# Anchoring a Helical Minibinder on an Acidic Helix of Shikimate Kinase

A glutamate on an exposed helix of bacterial shikimate kinase gives this binding site its character: it draws several basic side chains of the binder towards it, while an arginine sits next to it in the chain. The enzyme phosphorylates shikimate on the route to the aromatic amino acids. The binder is a 79-residue minibinder that meets the target through two helices. Both the structures and the binding outcomes described here were computed; none was measured.

Target, shikimate kinase: MINISFIGMAACGKSTIGKAVANKIGVSFVDTDLLIEQKHEATLEEIKNKYDYKFVRDEEEKVILGLNSSNRIISTGGSAVYSAKSMEHLKKFSKVIYINTPLEIIMERIDIDQKRGLAVPEGMSIPEIYSEREPMYQKYCETILDGSKTIDQLVDETIKQLHE

Starting design: SEEFREFKRRVRRLREELEAFLERFEEARRERRRRAESGELSEEEARAIEAEIAAEEEAYHERLKERRRRVLREYLASQ

Here is the predicted structure of the unmutated complex.
């Protein structure tokens, strides 16, 4: 049974790498942000604007707690680590991998729509978000991958984790 | 802002350099495999060549990391 959960900042590569790994090893791929958006028929930004950032975090927790061992790759939202319940739940059945992508690459990749949809207090900058979340990702992960590497390198490294 | 757009261009250029350079490492690895399959290289020789390729690749990543961090520092100092 293969279960991997990726954690990390928005734009760190979780979904891209997760989809590529899932395709290569023949398992399904789940993106928790998409599950939230599908449930509400709205973007994360629209949901946050209608309610608040804490509501988005609560919805992510509900989605994660509903996941189980199911032979798949899971990409979590960047704020998943704010819920200890979510992280402990993922650790029960999956290998939690942190894609540690340098701040400057996050800042280069992240677009305006992604930034607007982040589950953070109004006005928080990307460097501030990065600084706050980095120690949390390290706290919950089993393995750290260097997100400055290429997609192919990261896919290969992820698959090696399955064979250990 | 124009400063932020220039920052993004500089970081993107460095990532593109990495991708282009990694093609050269992949080519070197393909050549190593060909020589090993043909019997030209022993297992020990093939491992030594792979270690050399990996070391060069890692050194390149470290130099790029320093260059990216400089770009970030310059941008932040301009704010």
């Amino acid at each position: 049974m293969i279960n991997i959960s990726f954690i990390g900042m928005a734009a760190c590569g979780k979904s891209t790498i997760g989809k590529a790994v899932a395709n290569k090893i023949g398992v399904s791929f789940v993106d928790t942000d998409l599950l939230i958006e599908q449930k509400h028929e709205a973007t994360l930004e629209e949901i946050k604007n209608k309610y608040d950032y804490k509501f988005v975090r609560d919805e992510e927790e509900k989605v994660i707690l509903g996941l189980n061992s199911s032979n798949r790759i899971i990409s979590t939202g960047g704020s998943a680590v704010y819920s200890a319940k979510s992280m402990e739940h993922l650790k029960k059945f999956s290998k939690v991998i942190y894609i540690n992508t340098p701040l400057e690459i996050i800042m280069e990749r992240i677009d305006i729509d992604q930034k607007r949809g982040l589950a953070v207090p109004e006005g928080m900058s990307i460097p501030e978000i990065y600084s706050e979340r980095e120690p949390m990702y390290q706290k919950y992960c089993e393995t750290i991958l260097d997100g400055s590497k290429t997609i192919d390198q990261l896919v290969d490294e992820t698959i090696k984790q399955l064979h250990e | 802002s124009e400063e932020f757009r220039e920052f993004k261009r500089r970081v993107r250029r460095l990532r593109e350099e990495l991708e282009a350079f990694l093609e050269r490492f992949e080519e070197a690895r393909r050549e190593r495999r060909r020589r090993a399959e043909s019997g030209e290289l022993s297992e020990e020789e093939a491992r030594a060549i792979e270690a050399e390729i990996a070391a060069e690749e890692e050194a390149y990543h470290e130099r790029l990391k320093e260059r990216r961090r400089r770009v970030l520092r310059e941008y932040l100092a301009s704010q």

The glutamate is target Glu108. In the starting model, binder Lys8, Val11, Arg12 and Arg15, all on helix 1, lay against it, and Arg15 also formed a salt bridge with it despite the nearby like charge of target Arg109. Phe7 sat on target Glu104 and Met107. From helix 2, Arg68 paired with Glu104 and covered Ile105, Leu72 rested on Leu103, Glu104 and Met107, and Tyr75 touched Met107. Further along, Glu57 hydrogen-bonded to Gln153 and His61 lay against Lys149.

Each design below was compared with the template, meaning the best design so far.

## p.Arg73Glu

Arg73, on helix 2 of the binder, follows closely on a run of four arginines. It had no steady contact with the target, and the mutation reversed its charge.

What p.Arg73Glu produced, where the target is concerned, was predicted tighter binding, and the design became the template. Glu73 made no steady contact either, so the interface does not explain the gain. Relief of charge crowding within the basic helix is one possible reason.

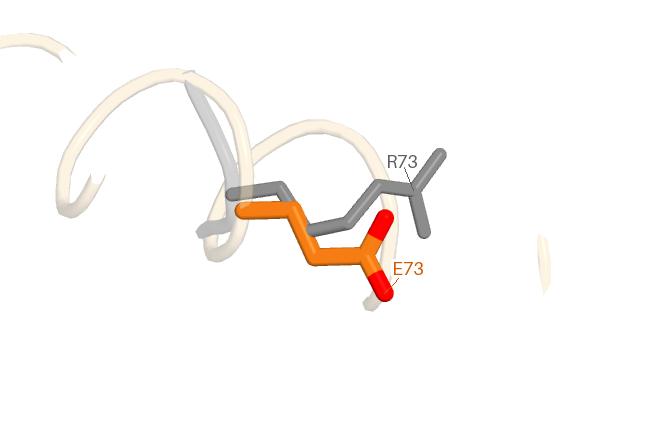
Binder p.Arg73Glu, with the old side chain in gray and the new one in orange; no target residue is close enough to be drawn. Only one of the repeated predictions is pictured each time, with dashes for its possible hydrogen bonds; a bond that most other predictions lack is treated as absent in the text.

## p.Lys8Leu/p.Arg15Leu

Both mutations replaced a basic helix 1 residue with leucine. Lys8 lay against target Glu108; Arg15 covered Ile105 and formed the salt bridge with Glu108.

The model said p.Lys8Leu/p.Arg15Leu greatly weakened the interface with the target, and the template stood. The variant had no reliably modelled placement, so its new contacts cannot be read. Leucine cannot offer Glu108 a positive charge, which probably contributed, but the two mutations were not separated.

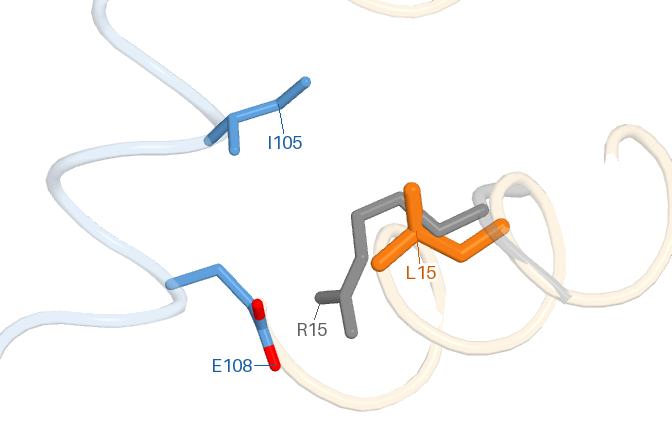
Binder p.Arg15Leu laid onto the earlier design's pose, near target Ile105 and Glu108.

## p.Arg12Lys/p.Lys65Leu

In the template, Arg12 on helix 1 formed a salt bridge with target Glu108, and Lys65 on helix 2 formed one with target Asp146. The first mutation kept the positive charge; the second removed it.

The binding call for p.Arg12Lys/p.Lys65Leu against the target was a large predicted loss, and the template was kept. No dependable pose emerged. The lost charge opposite Asp146 is a plausible cause, though this pair alone cannot assign the blame.

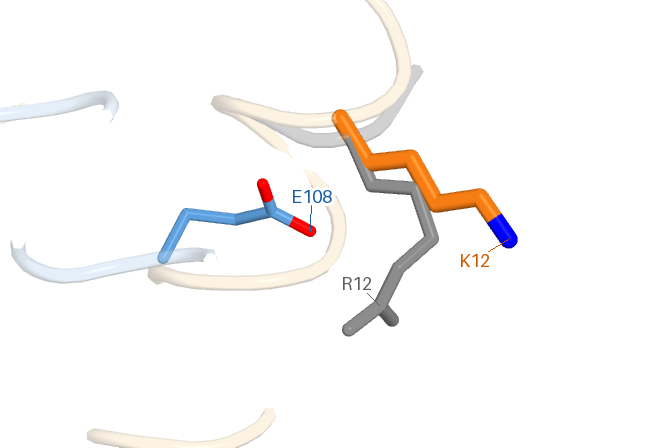
Binder p.Arg12Lys beside target Glu108.

## p.Glu62Gln

Glu62, on helix 2, had no steady contact with the target. The mutation removed its negative charge while keeping a polar side chain of similar size.

With p.Glu62Gln tried, binding to the target held steady, per the model, and the template was retained. Gln62 also made no steady contact. Elsewhere, binder Leu22 lost its contact with target Thr150, apparently at little predicted cost.

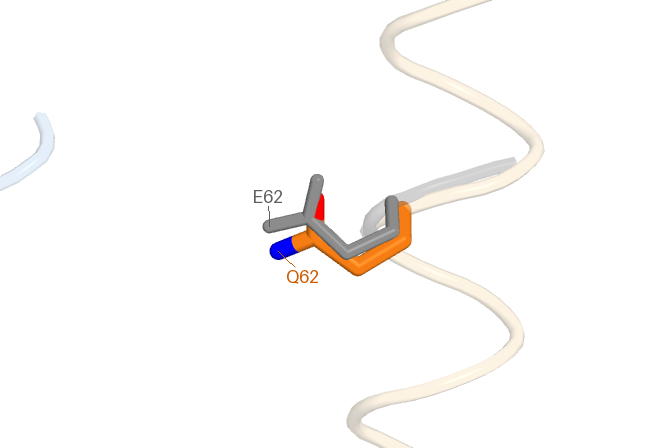
Binder p.Glu62Gln; no target residue is close enough to be drawn.

## p.Arg15Gly/p.Tyr75Asn

Arg15 again brought its salt bridge to Glu108 and its cover over Ile105. Tyr75, near the end of helix 2, lay against target Met107. One mutation removed a side chain entirely, and the other exchanged an aromatic ring for a small polar group.

What p.Arg15Gly/p.Tyr75Asn produced, where the target is concerned, was much weaker predicted binding, so the template did not change. The model gave no trustworthy placement. Glycine offers neither charge nor bulk, and asparagine suits a methionine less well than tyrosine does; either change, or both, may have mattered.

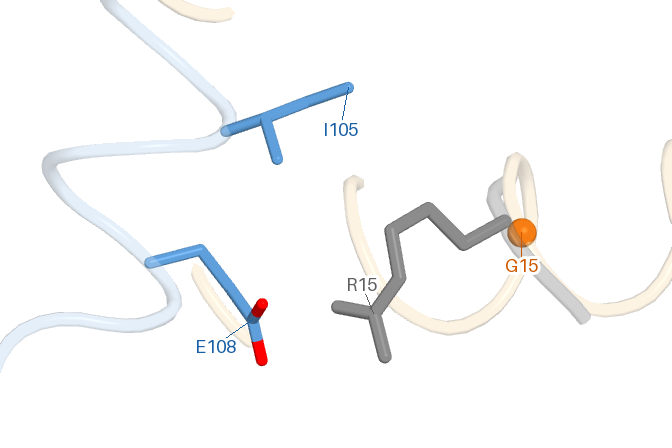
Binder p.Arg15Gly laid onto the earlier design's pose, near target Ile105 and Glu108.

## p.Phe25Ala/p.Arg69Lys

Phe25, on helix 1, had no steady contact with the target. Arg69, on helix 2, made only marginal contact with target Glu104. The mutations trimmed an aromatic ring and swapped one basic residue for another.

The model said p.Phe25Ala/p.Arg69Lys strengthened the interface with the target, and both mutations entered the template. Yet Ala25 stayed clear of the target, Lys69 kept the same marginal contact, and two contacts vanished elsewhere: Leu22 with Thr150 and Glu57 with Gln153. The contacts therefore do not account for the gain, and neither mutation can claim it.

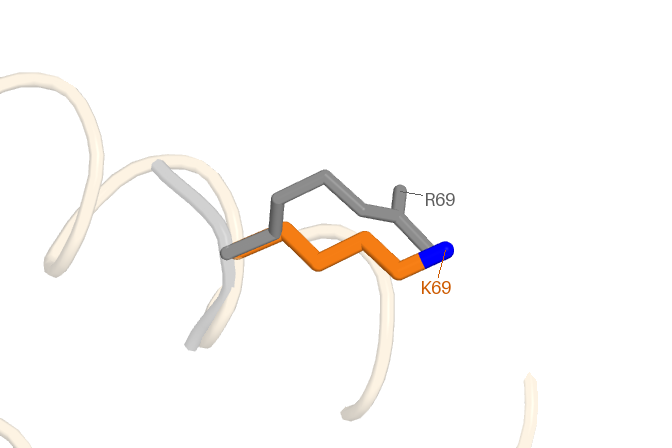
Binder p.Arg69Lys; no target residue is close enough to be drawn.

## p.Ala36Phe/p.Ala54Ser

Ala36 on helix 1 and Ala54 on helix 2 both lacked steady target contacts. The first mutation added a large aromatic ring, the second a small hydroxyl group.

The binding call for p.Ala36Phe/p.Ala54Ser against the target was no predicted change, and the template remained as it was. Neither new side chain gained a steady contact, which fits positions lying outside the interface.

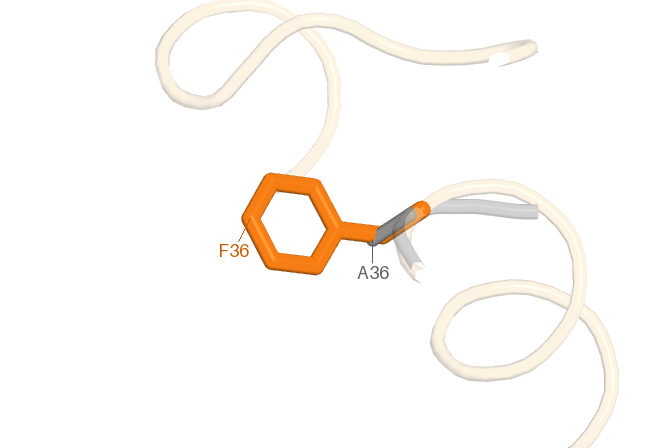
Binder p.Ala36Phe, with the old binder laid onto the new pose; no target residue is close enough to be drawn.

## p.Phe7Arg/p.Arg12Ala

Phe7 covered target Glu104 and Met107, while Arg12 held its salt bridge with Glu108. Here a positive charge replaced the ring at position 7, and another was removed at position 12.

With p.Phe7Arg/p.Arg12Ala tried, binding to the target dropped sharply, per the model, and the template stayed. No pose was reliable enough to show new contacts. Arginine could in principle attract Glu104, but it is a poorer match than phenylalanine for Met107; the loss of charge at position 12 may also have contributed.

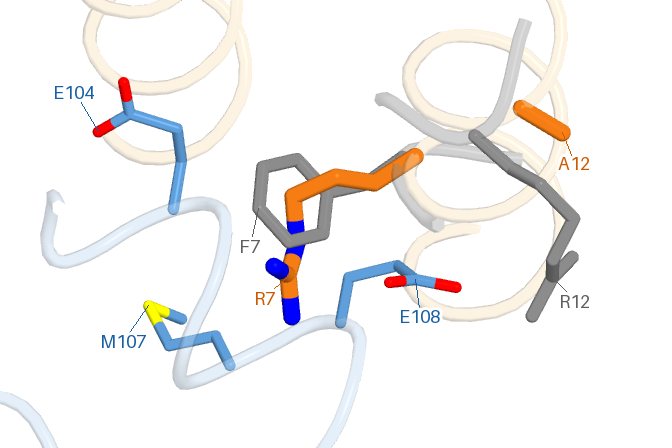
Binder p.Phe7Arg and p.Arg12Ala laid onto the earlier design's pose, near target Glu104, Met107 and Glu108.

## p.Val11Leu/p.Arg68Gln

Val11, on helix 1, touched target Glu104, Ile105 and Glu108. Arg68, on helix 2, covered Glu104 and Ile105 and formed a salt bridge with Glu104. The mutations enlarged one hydrophobic side chain and neutralized one charge.

What p.Val11Leu/p.Arg68Gln produced, where the target is concerned, was far weaker predicted binding, and the template was unchanged. The variant's placement was uncertain. Glutamine is polar but uncharged, so it cannot restore the salt bridge; whether the larger residue at position 11 also did harm remains open.

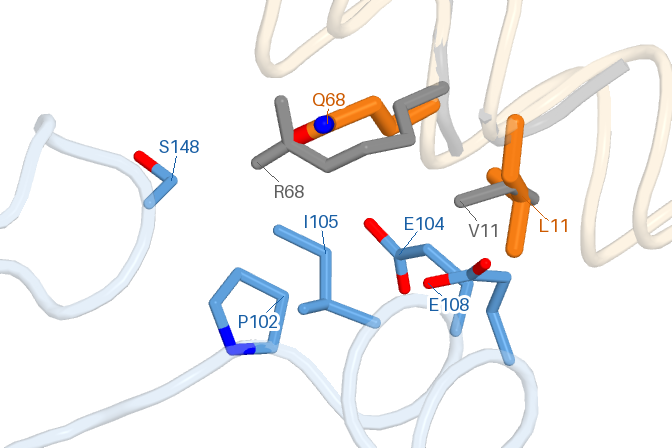
Binder p.Arg68Gln and p.Val11Leu laid onto the earlier design's pose, near target Pro102, Glu104, Ile105, Glu108 and Ser148.

## p.Leu14Ala/p.Tyr60Leu

Leu14 on helix 1 and Tyr60 on helix 2 had no steady contact with the target. One mutation shortened a hydrophobic side chain; the other replaced an aromatic residue with an aliphatic one.

The model said p.Leu14Ala/p.Tyr60Leu strengthened the interface with the target, and the pair joined the template. Neither new residue touched the target steadily, but the hydrogen bond between binder Glu57 and target Gln153 returned. That may have helped, although the model does not show which mutation restored it.

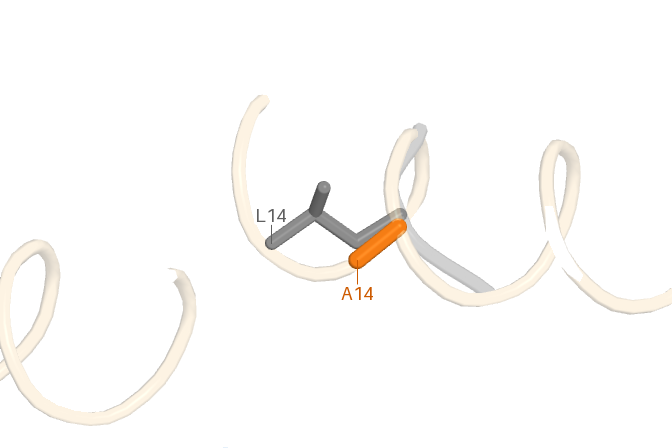
Binder p.Leu14Ala; no target residue is close enough to be drawn.

## p.Arg68Glu

This mutation stood alone. Arg68 still covered target Glu104 and Ile105 and paired with Glu104; glutamate would reverse its charge.

The binding call for p.Arg68Glu against the target was a large predicted loss, and the template held its place. No confident contacts could be assigned to Glu68. Negative charge facing negative charge at Glu104 is the likely reason, and here no second mutation shares the blame.

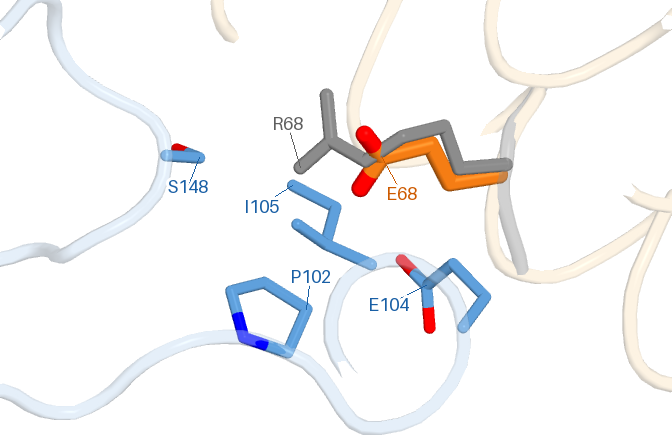
Binder p.Arg68Glu laid onto the earlier design's pose, near target Pro102, Glu104, Ile105 and Ser148.

## p.Arg12Lys/p.Leu22Val

Arg12 paired with target Glu108, as before. Leu22, further along helix 1, made only slight contact with target Thr150 and Gln153. The lysine mutation thus returned in a new combination.

With p.Arg12Lys/p.Leu22Val tried, binding to the target rose, per the model, and the design became the template. Lys12 lay against Glu108 without a recorded salt bridge, Val22 settled more firmly on Thr150 and Gln153, and Arg15 regained contact with Ile105. The smaller valine may fit better, but the credit remains shared. The result also shows that Lys12 can be tolerated, which shifts suspicion for the earlier loss towards p.Lys65Leu.

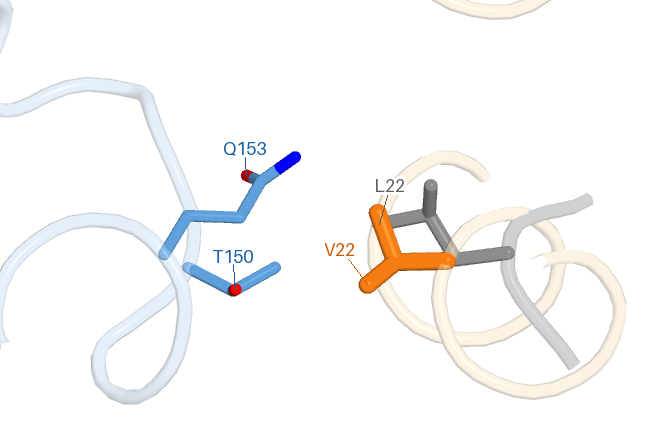
Binder p.Leu22Val beside target Thr150 and Gln153.

## p.Phe7Tyr/p.Leu72Asn

Phe7 covered target Glu104 and Met107. Leu72, on helix 2, lay against Leu103, Glu104 and Met107. The first mutation added a hydroxyl group to the ring; the second replaced a hydrophobic side chain with a polar one.

What p.Phe7Tyr/p.Leu72Asn produced, where the target is concerned, was much weaker predicted binding, and the template was kept. No firm pose was available. Polar asparagine is a poor partner for Leu103 and Met107, a probable but unisolated cause.

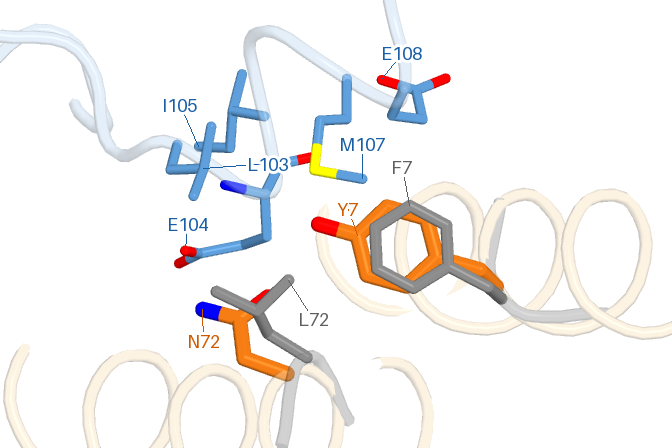
Binder p.Phe7Tyr and p.Leu72Asn laid onto the earlier design's pose, near target Leu103, Glu104, Ile105, Met107 and Glu108.

## p.Val22Ile/p.Leu72Asp

Val22 rested on target Thr150 and Gln153, and Leu72 on Leu103, Glu104 and Met107. The mutations made position 22 slightly larger and gave position 72 a negative charge.

The model said p.Val22Ile/p.Leu72Asp severely weakened the interface with the target, so the template did not move. Its placement could not be trusted. Aspartate brings charge to a hydrophobic contact and like charge near Glu104, so it is the likelier culprit, though isoleucine was not tested alone.

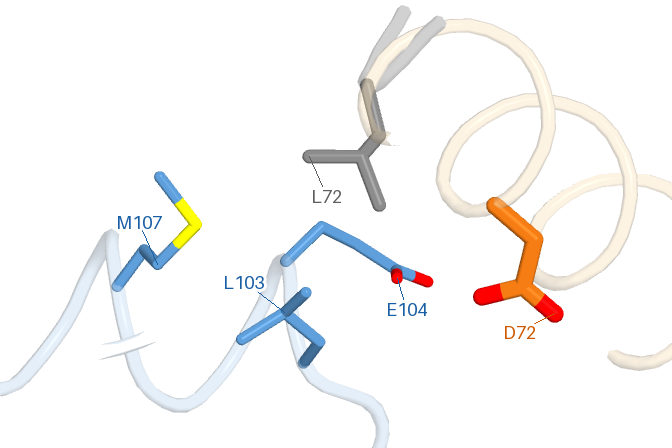
Binder p.Leu72Asp laid onto the earlier design's pose, near target Leu103, Glu104 and Met107.

## p.Lys12Arg/p.Arg68Lys

Lys12 touched target Glu108; Arg68 covered Glu104 and Ile105 and paired with Glu104. Both mutations exchanged one basic residue for another.

The binding call for p.Lys12Arg/p.Arg68Lys against the target was a large predicted loss, and the template survived. Arg12 made only slight contact with Glu108. Lys68 still lay on Glu104 and Ile105 but lost the salt bridge. Lys65 gained one with Asp146, while Arg15 lost Ile105, Val22 lost Gln153 and His61 lost its hydrogen bond to Asp146. Since Arg12 had served in earlier templates, Lys68 is the stronger suspect, not a proven one.

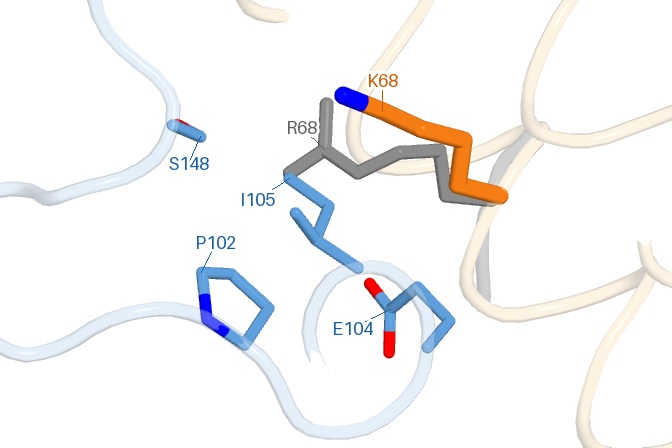
Binder p.Arg68Lys near target Pro102, Glu104, Ile105 and Ser148.

## p.Phe7Leu/p.Arg15Met

Phe7 still covered Glu104 and Met107, and Arg15 still joined Ile105 to Glu108. Both replacements were hydrophobic: one lacked the aromatic ring, the other the positive charge.

With p.Phe7Leu/p.Arg15Met tried, binding to the target fell steeply, per the model, leaving the template in place. No reliable contacts could be read. Methionine could still cover Ile105 but could not pair with Glu108, which may explain part of the loss.

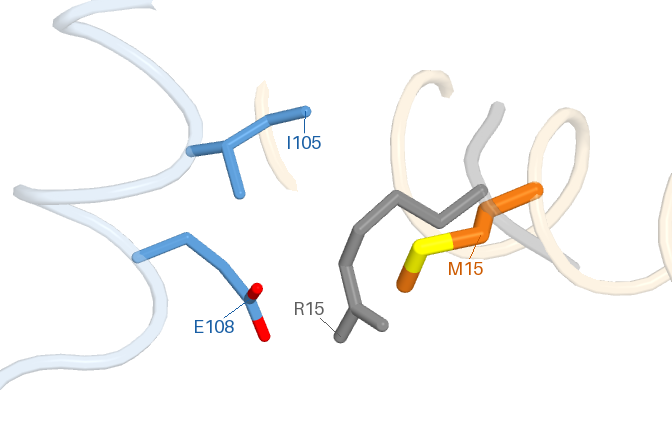
Binder p.Arg15Met laid onto the earlier design's pose, near target Ile105 and Glu108.

## The final design

The best design overall was the one that introduced p.Arg12Lys/p.Leu22Val, which also carried p.Arg73Glu, p.Phe25Ala/p.Arg69Lys and p.Leu14Ala/p.Tyr60Leu. It was predicted to bind far better than the starting design, with a confidently modelled interface.

Final design: SEEFREFKRRVKRAREELEAFVERAEEARRERRRRAESGELSEEEARAIEAEIAAEEEALHERLKERRKRVLEEYLASQ

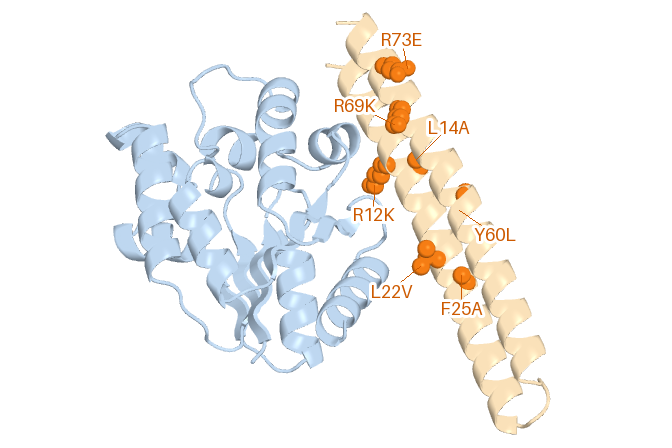
The whole final complex, with the target in pale blue, the binder in pale orange, and the side chains that differ from the start shown as orange spheres.

## What this target wants from a binder

The predictions favor a basic clamp on the acidic helix. Position 68 gives the clearest lesson: glutamate alone was predicted to be severely damaging, and glutamine and lysine also appeared only in losing pairs, so arginine is the safest choice opposite Glu104. Arg15 is likewise favored against Glu108 and Ile105, since leucine, glycine and methionine all coincided with large losses, though always alongside another mutation. Position 12 seems more forgiving, with either arginine or lysine present in successful templates.

Around that clamp, the predictions favor phenylalanine at position 7 and leucine at position 72, covering Met107 and its neighbors. Every replacement tried there accompanied a large loss, but none was isolated. Valine at position 22 suits the patch formed by Thr150 and Gln153 in the final model. A positive charge at position 65 may help near Asp146.

The main things to avoid are negative charge facing Glu104 and polar substitutions on the hydrophobic contacts. Away from the interface, several mutations came with predicted gains that the contacts could not explain, so those positions deserve testing rather than a firm rule.